# Fitting a nanobody to an FHA domain

The surface this nanobody covers is a patch of strands and loops, with exposed aromatic rings among asparagines and charged side chains. It belongs to an FHA domain-containing protein from Armatimonadota.

Target sequence: MVENDELKGTELEGEDQVEDAPNDGDDEEVECPEADVDAEDSVDEGGPPTARLVLKRNGVETDMTFEFRPPATVGRFDPTVGPVDVDLASLDEAQYISRKHARITLSEEGWLLEDLGSSNGSYVLRGDFERVESSPLVDGDEVAFGNARFVFRVSES

Starting nanobody: QVQLVESGGGLVQPGGSLRLSCAASRSISSFFLVGWYRQAPGKERESVASHLIGGSTYYADSVKGRFTISRDNAKNTVYLQMNSLKPEDTAVYYCTTEDMGGKDRSWGQGTQVTVSS

The two are predicted to dock like this:
């Protein structure tokens, strides 16, 4: 028979540990009365456009989308390296993605993809996928980091 | 949908050499991975050598230093140069490709390599 019953006995008291979501890191952007509410909210914060990488598998765009604002680092999160702006760690393709794989920036000359010394390369589709150290990007371009393939799309224009 | 056709297999004595070829029905420069697997009778198919789109190559420990994978983009052909062959290299050798973006692998029909004295 299943003896899973002894599991319950180990944490019996608590019904309490659940709401233990004692959020301690969420009051800073607070409604701090005068200061923050006004300055940063001066509607001109519609600043830089956002962009997204839409994962493409088997020739088809999927529902999986990664939004970001420039400049943005792309990679596979690892606590020993620190955060990335576009975290691809959850993808099956992550095994071919470096922790700090690439960076996407925006300047007066347009969007730019730059490889950050990745192990398996960053690529842009130009007929065939071409390995790049840096490359301009435009809306609709397809890119890859290792084996992970995406369509680059720009929002807001 | 790429079609892969292997050739170059055959019977060879221990210590000999063979060069396998794999002709692809379309450009091999666009595949994330091209490579060779082998399957001996009664065993699972195992990786032998791989060539990634970025230029990296990988070899099984049992063939490292003896086998070399290469390609000729103009001919859409992948090669496996096999030197210092041993009886344990006897197997059917399969060419394989994997597209960028996680598509299923494509496989050839295989070519038999037999190393026997």
């Amino acid at each position: 028979m299943v003896e899973n019953d002894e599991l319950k006995g180990t944490e019996l008291e608590g019904e309490d540990q659940v709401e233990d979501a004692p959020n301690d890191g969420d009051d800073e952007e607070v409604e701090c009365p005068e200061a923050d509410v006004d300055a940063e909210d001066s509607v001109d914060e519609g600043g830089p456009p956002t962009a997204r990488l839409v994962l493409k598998r088997n020739g088809v765009e999927t529902d999986m989308t990664f939004e970001f604002r420039p400049p943005a680092t792309v990679g596979r999160f690892d606590p020993t390296v620190g955060p990335v702006d576009v975290d691809l760690a959850s993808l099956d393709e992550a095994q071919y993605i470096s922790r700090k794989h690439a960076r996407i920036t925006l300047s007066e000359e347009g969007w730019l993809l730059e490889d950050l010394g990745s192990s398996n390369g960053s690529y842009v589709l130009r007929g065939d996928f071409e390995r790049v150290e840096s490359s301009p990007l435009v809306d609709g371009d397809e890119v890859a980091f290792g084996n992970a393939r995406f369509v680059f799309r720009v929002s807001e224009s | 949908q790429v079609q892969l056709v292997e050739s170059g297999g055959g019977l060879v004595q221990p210590g000999g050499s063979l060069r396998l070829s794999c002709a692809a029905s379309r450009s091999i420069s666009s595949f994330f991975l091209v490579g060779w697997y082998r399957q001996a009778p009664g065993k699972e198919r195992e990786s032998v050598a791989s060539h990634l789109i970025g230029g990296s190559t990988y070899y099984a420990d049992s063939v490292k230093g003896r086998f070399t994978i290469s390609r000729d983009n103009a001919k859409n052909t992948v090669y496996l140069q096999m030197n210092s062959l041993k009886p344990e290299d006897t197997a059917v050798y399969y060419c394989t490709t994997e597209d960028m973006g996680g598509k299923d692998r494509s496989w050839g029909q295989g070519t038999q390599v037999t190393v026997s004295s």

Numbering runs sequentially along each chain, without an antibody scheme. Every structure and change in binding here is computed by a model, not measured. Each design is made from the best one so far, called the template.

## S56P and G102E

The binder's Ser56 (CDR2) grazes target Ser119, and its Gly102 (CDR3) grazes target Asn58 and Asn147. What do proline and glutamate do here?

They are predicted to destabilize the complex greatly. No reliable pose emerges, so contacts cannot tell us which is responsible.

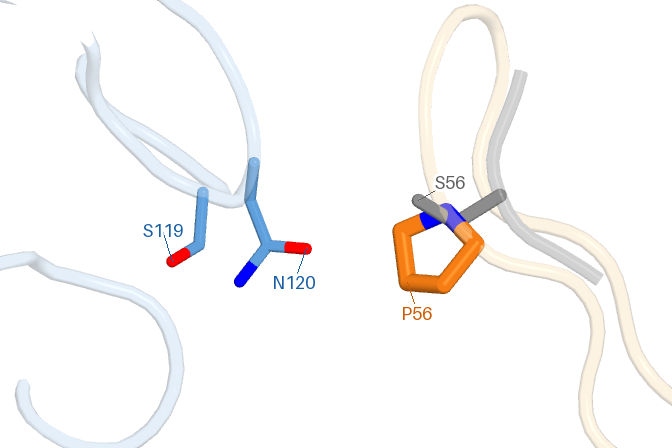
S56P laid onto the template's pose near target Ser119 and Asn120, with the old side chain gray, the new one orange and target residues blue. Dashes in these pictures mark polar contacts in a single prediction; only those that persist from model to model count as bonds in the text.

## G102D

What if Gly102 alone, beside target Asn58 and Asn147, becomes aspartate?

The substitution is predicted to destabilize the complex. Asp102 hydrogen-bonds to the Asn58 backbone, but the binder shifts, losing Gly101's backbone hydrogen bond to Asn147 and Lys103's packing on Asn58. The losses may outweigh the gain.

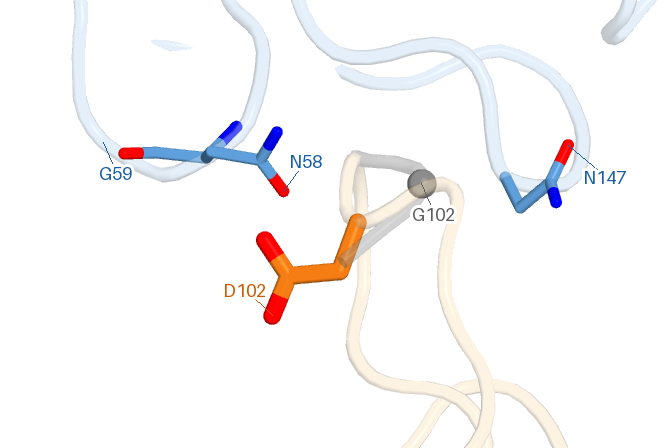
G102D with target Asn58, Gly59 and Asn147.

## L52F and G102E

Leu52 in CDR2 brushes target Asn120. How does phenylalanine fare there, with glutamate replacing Gly102 near target Asn58 and Asn147?

Strong destabilization is predicted, with no dependable pose. Both designs containing G102E fare badly, though neither isolates it.

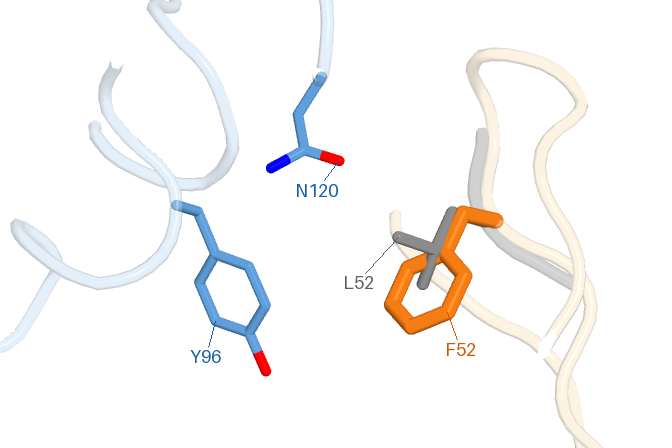
L52F laid onto the template's pose near target Tyr96 and Asn120.

## S27T, S29A, G101V and G102R

In CDR1, Ser27 skims target Asp128 and Ser29 hydrogen-bonds to it. In CDR3, Gly101 bonds through its backbone to target Asn147, which Gly102 brushes. What happens when all four change?

The complex is predicted to be much less stable, and its arrangement is uncertain. Alanine lacks serine's hydroxyl, and valine may crowd the closely approaching backbones.

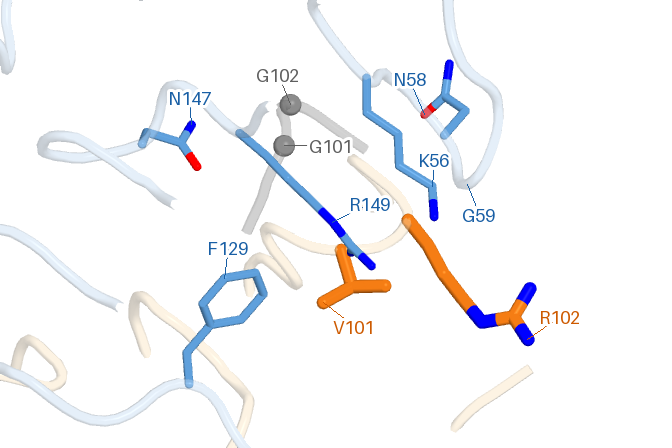
G101V and G102R laid onto the template's pose near target Asn58, Phe129 and Asn147.

## S27R, F32M, Y58V and G101L

Phe32 in CDR1 rests against target Tyr96, Gly146 and Asn147. The binder's Ser27 and Tyr58 graze target Asp128 and Asn120 respectively, while its Gly101 bonds to Asn147. What follows from replacing them?

These substitutions are predicted to destabilize the complex severely, leaving no trustworthy pose. Losing the flat ring or the flexible glycine could each contribute.

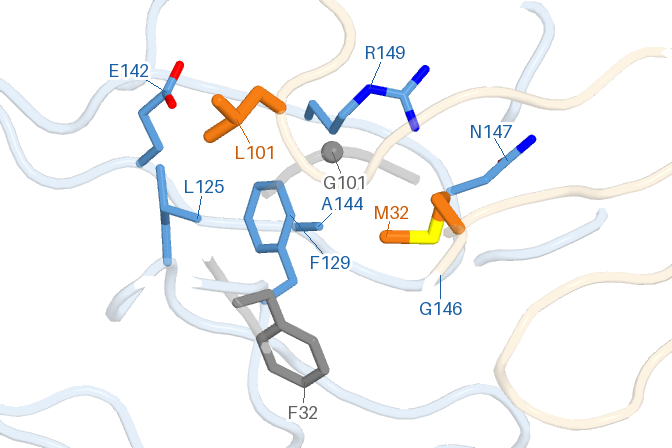
G101L and F32M with target Phe129, Ala144, Gly146 and Asn147.

## G54S and Y58H

In CDR2, the Gly54 backbone hydrogen-bonds to target Tyr123 and Arg131, and Tyr58 lightly meets target Asn120. Do serine and histidine help or hurt?

Together they are predicted to stabilize the complex, and this design becomes the template. In a shifted pose, Ser54 keeps the Arg131 bond, loses the Tyr123 bond, and both packs against and hydrogen-bonds to Asn120. His58 makes no lasting contact. A small hydroxyl plausibly suits the asparagine's amide, although either substitution could account for the gain.

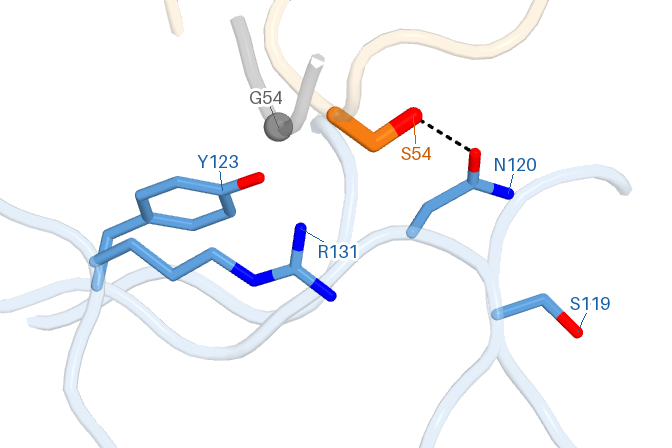
G54S with target Ser119, Asn120, Tyr123 and Arg131.

## F32G and G101P

Binder Phe32 lies against target Tyr96, Gly146 and Asn147, and the Gly101 backbone now bonds to target Asn58 as well as Asn147. What do glycine and proline bring?

They bring a large predicted destabilization and no credible pose. Glycine removes the ring, while proline restricts the backbone and lacks an amide hydrogen, so either could undo the fit.

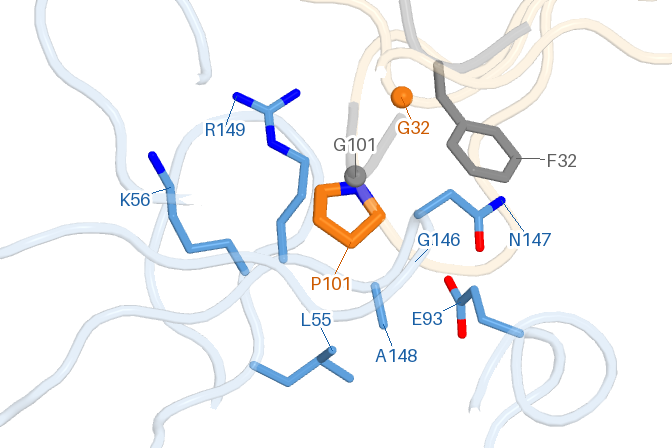
G101P and F32G with target Lys56, Gly146, Asn147 and Arg149.

## G102D with Ser54 and His58

Gly102 still skims target Asn58 and Asn147. How does aspartate fare in this template?

It is again predicted to destabilize the complex. Asp102 only brushes target Asn58 and Gly59, and binder Met100 loses a backbone hydrogen bond to target Arg149. The cost may lie in disturbing neighboring CDR3 residues.

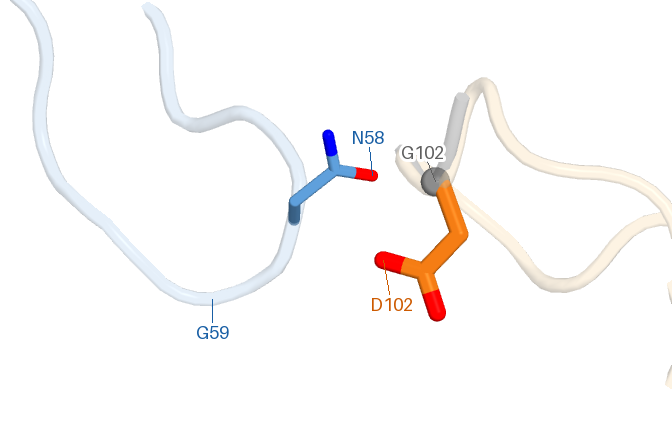
G102D with target Asn58 and Gly59.

## E98Y, G102K, K103Q and D104Y

In CDR3, Glu98 hydrogen-bonds to target Asn147, while Gly102 and Asp104 graze target Asn58. Lys103 forms a salt bridge with target Asp92, bonds through its backbone to Asn58, and leans on the target's similarly charged Arg57. What comes of rewriting this stretch?

The model predicts a far less stable complex and cannot place the binder reliably. Glutamine cannot keep the salt bridge, which is one possible cause among several.

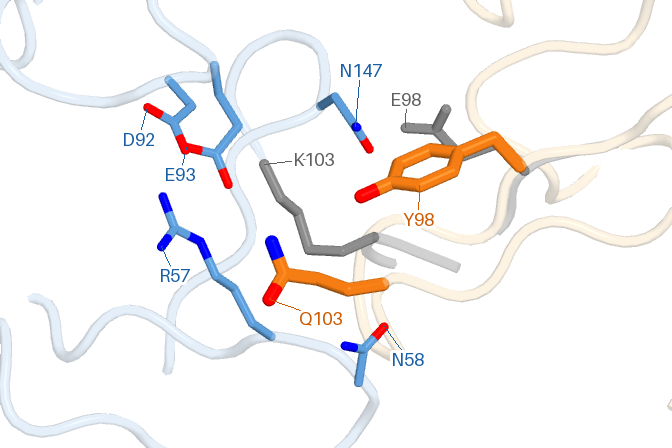
K103Q and E98Y laid onto the template's pose near target Arg57, Asn58, Asp92 and Asn147.

## S29K

In this template, Ser29 makes only glancing contact with target Asp128. What does lysine change?

It is predicted to stabilize the complex and is carried forward. Lys29 forms a salt bridge with Asp128, suggesting that a long, positive side chain suits this acidic spot.

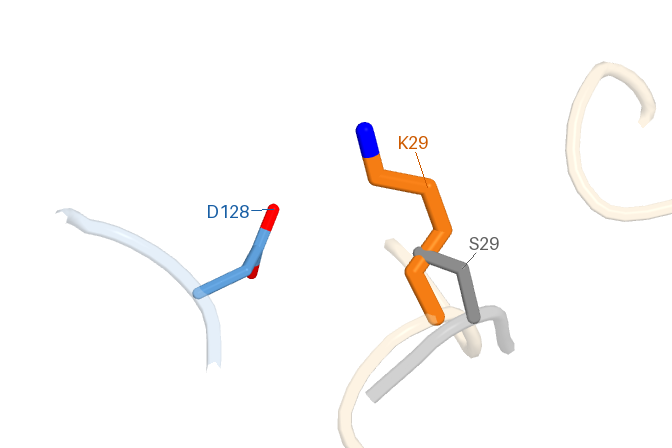
S29K with target Asp128.

## E98R, D99F, G102D and R105Q

Within CDR3, Glu98 hydrogen-bonds to target Asn147, Gly102 brushes target Asn58, and Asp99 and Arg105 have no regular partner. Which way do these substitutions move the design?

They are predicted to stabilize the complex, and all four enter the template. Arg98, Phe99 and Asp102 make only light contacts around Asn147, Gln105 makes no steady one, and Gly101 loses its bond to the Asn147 backbone. These contacts do not explain the gain. G102D, unfavorable alone, is at least tolerated in this company.

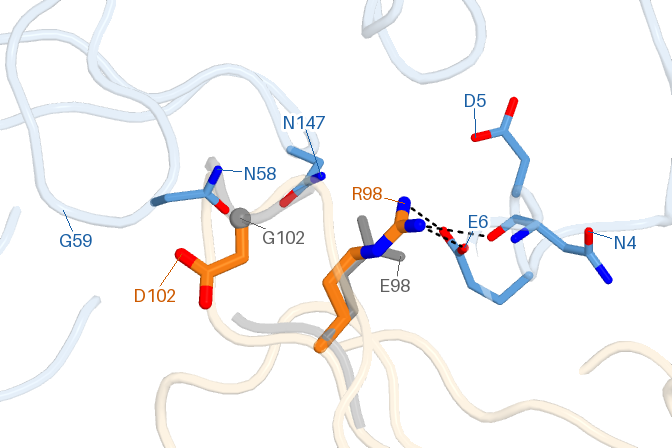
E98R and G102D near target Asn58, Gly59 and Asn147, with the old binder laid onto the new pose.

## L52P, S54T, S56G and F99R

Binder Ser54 sits against target Asn120 and bonds to target Arg131. Leu52 grazes Asn120, Ser56 has no steady partner, and Phe99 skims target Phe129, Asn147 and Arg149. How does replacing these four turn out?

A large destabilization is predicted. The pose moves, Thr54 keeps the Asn120 packing without the Arg131 bond, and binder Ser30 loses its bond to the backbone of target Phe129. Pro52 and Gly56 hold no contact, while Arg99 brushes Asn147. A reshaped CDR2 may be responsible.

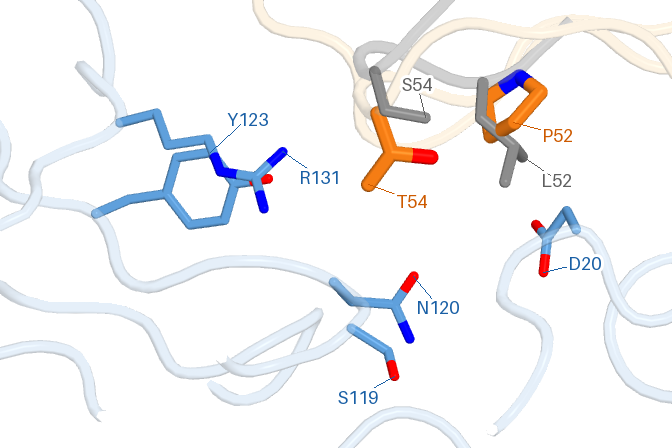
S54T and L52P near target Asn120, Tyr123 and Arg131, with the old binder laid onto the new pose.

## R98H and D102Y

Binder Arg98 and Asp102 just reach target Asn147, and Asp102 also grazes target Asn58 and Gly59. What about rings at both positions?

The pair is predicted to destabilize the complex. The binder shifts, with His98 against target Leu7 and Tyr102 against Asn58 and Gly59. This added packing leaves the decline unexplained.

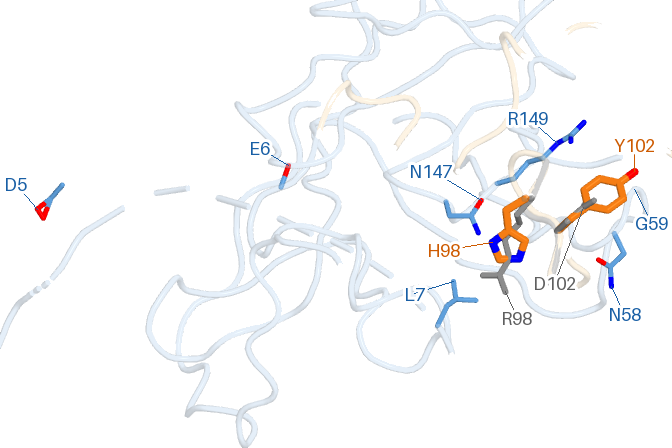
D102Y and R98H with target Leu7, Asn58, Gly59 and Asn147.

## K29Y, R98N, M100L and K103W

Met100 in CDR3 nestles among target Tyr123, Phe129, Ala144 and Asn147. Lys29 now rests on target Asp128, Arg98 brushes Asn147, and Lys103 pairs with target Asp92. What results from exchanging them?

The design is predicted to destabilize the complex markedly. Leu100 packs only against the two rings, Tyr29 loses contact, Asn98 still grazes Asn147, and Trp103 trades the salt bridge for packing on target Asp92 and Glu93. The shifted binder gains contacts with target Asn120 and Asn58, but its Ser30 releases Asp128 and Phe129. Lost charge pairing and a poorer fit for branched leucine are plausible causes.

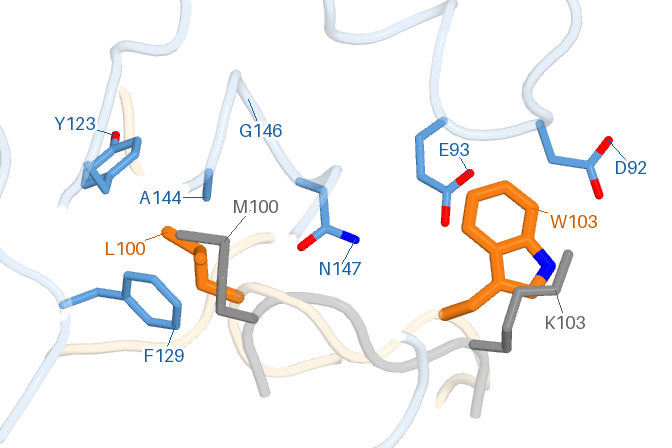
M100L and K103W with target Asp92, Glu93, Tyr123, Phe129 and Ala144.

## S27R, F32N, L52V and D102G

Binder Phe32 covers target Tyr96, Gly146 and Asn147, while Ser27, Leu52 and Asp102 lightly touch the target around Asp128, Asn120 and Asn58 respectively. Where do these substitutions lead?

They are predicted to destabilize the complex sharply, and no convincing pose appears. Small, polar asparagine may be a poor stand-in for the ring, though its effect is not isolated.

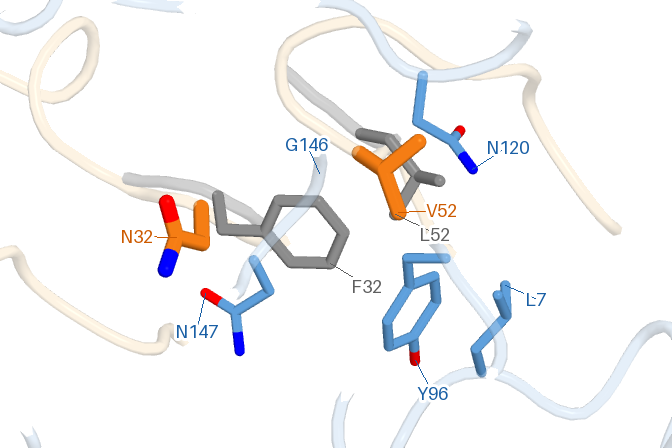
F32N and L52V laid onto the template's pose near target Tyr96, Asn120, Gly146 and Asn147.

## What this target wants

The best design carries S29K, G54S, Y58H, E98R, D99F, G102D and R105Q. It is predicted to form a far more stable complex than the starting nanobody, with a confidently modelled interface.

Final sequence: QVQLVESGGGLVQPGGSLRLSCAASRSIKSFFLVGWYRQAPGKERESVASHLISGSTHYADSVKGRFTISRDNAKNTVYLQMNSLKPEDTAVYYCTTRFMGDKDQSWGQGTQVTVSS

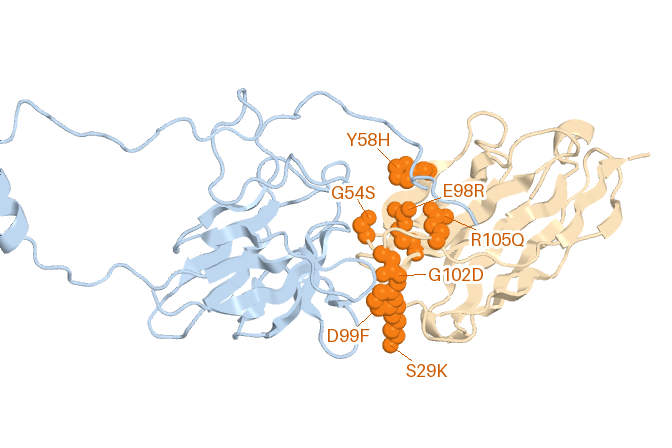
The final complex, with the target pale blue, the binder pale orange and the substituted side chains as orange spheres.

The predictions favor a hydrophobic center: aromatic Phe32 against target Tyr96 and Gly146, Ile53 against target Tyr123, and flexible Met100 across target Tyr123, Phe129 and Ala144. Beside it, Gly101 offers its backbone to target Asn58 and Asn147. Around this center they favor polar partners: Lys29 and Ser30 at target Asp128, small Ser54 at target Asn120 and Arg131, and positive Lys103 at target Asp92.

They argue against replacing the binder's Phe32, Met100, Gly101 or Lys103, although these change only alongside other residues, and Ile53 is untested. They also discourage adding aspartate at binder position 102 by itself, or gaining a peripheral contact at the expense of established backbone hydrogen bonds.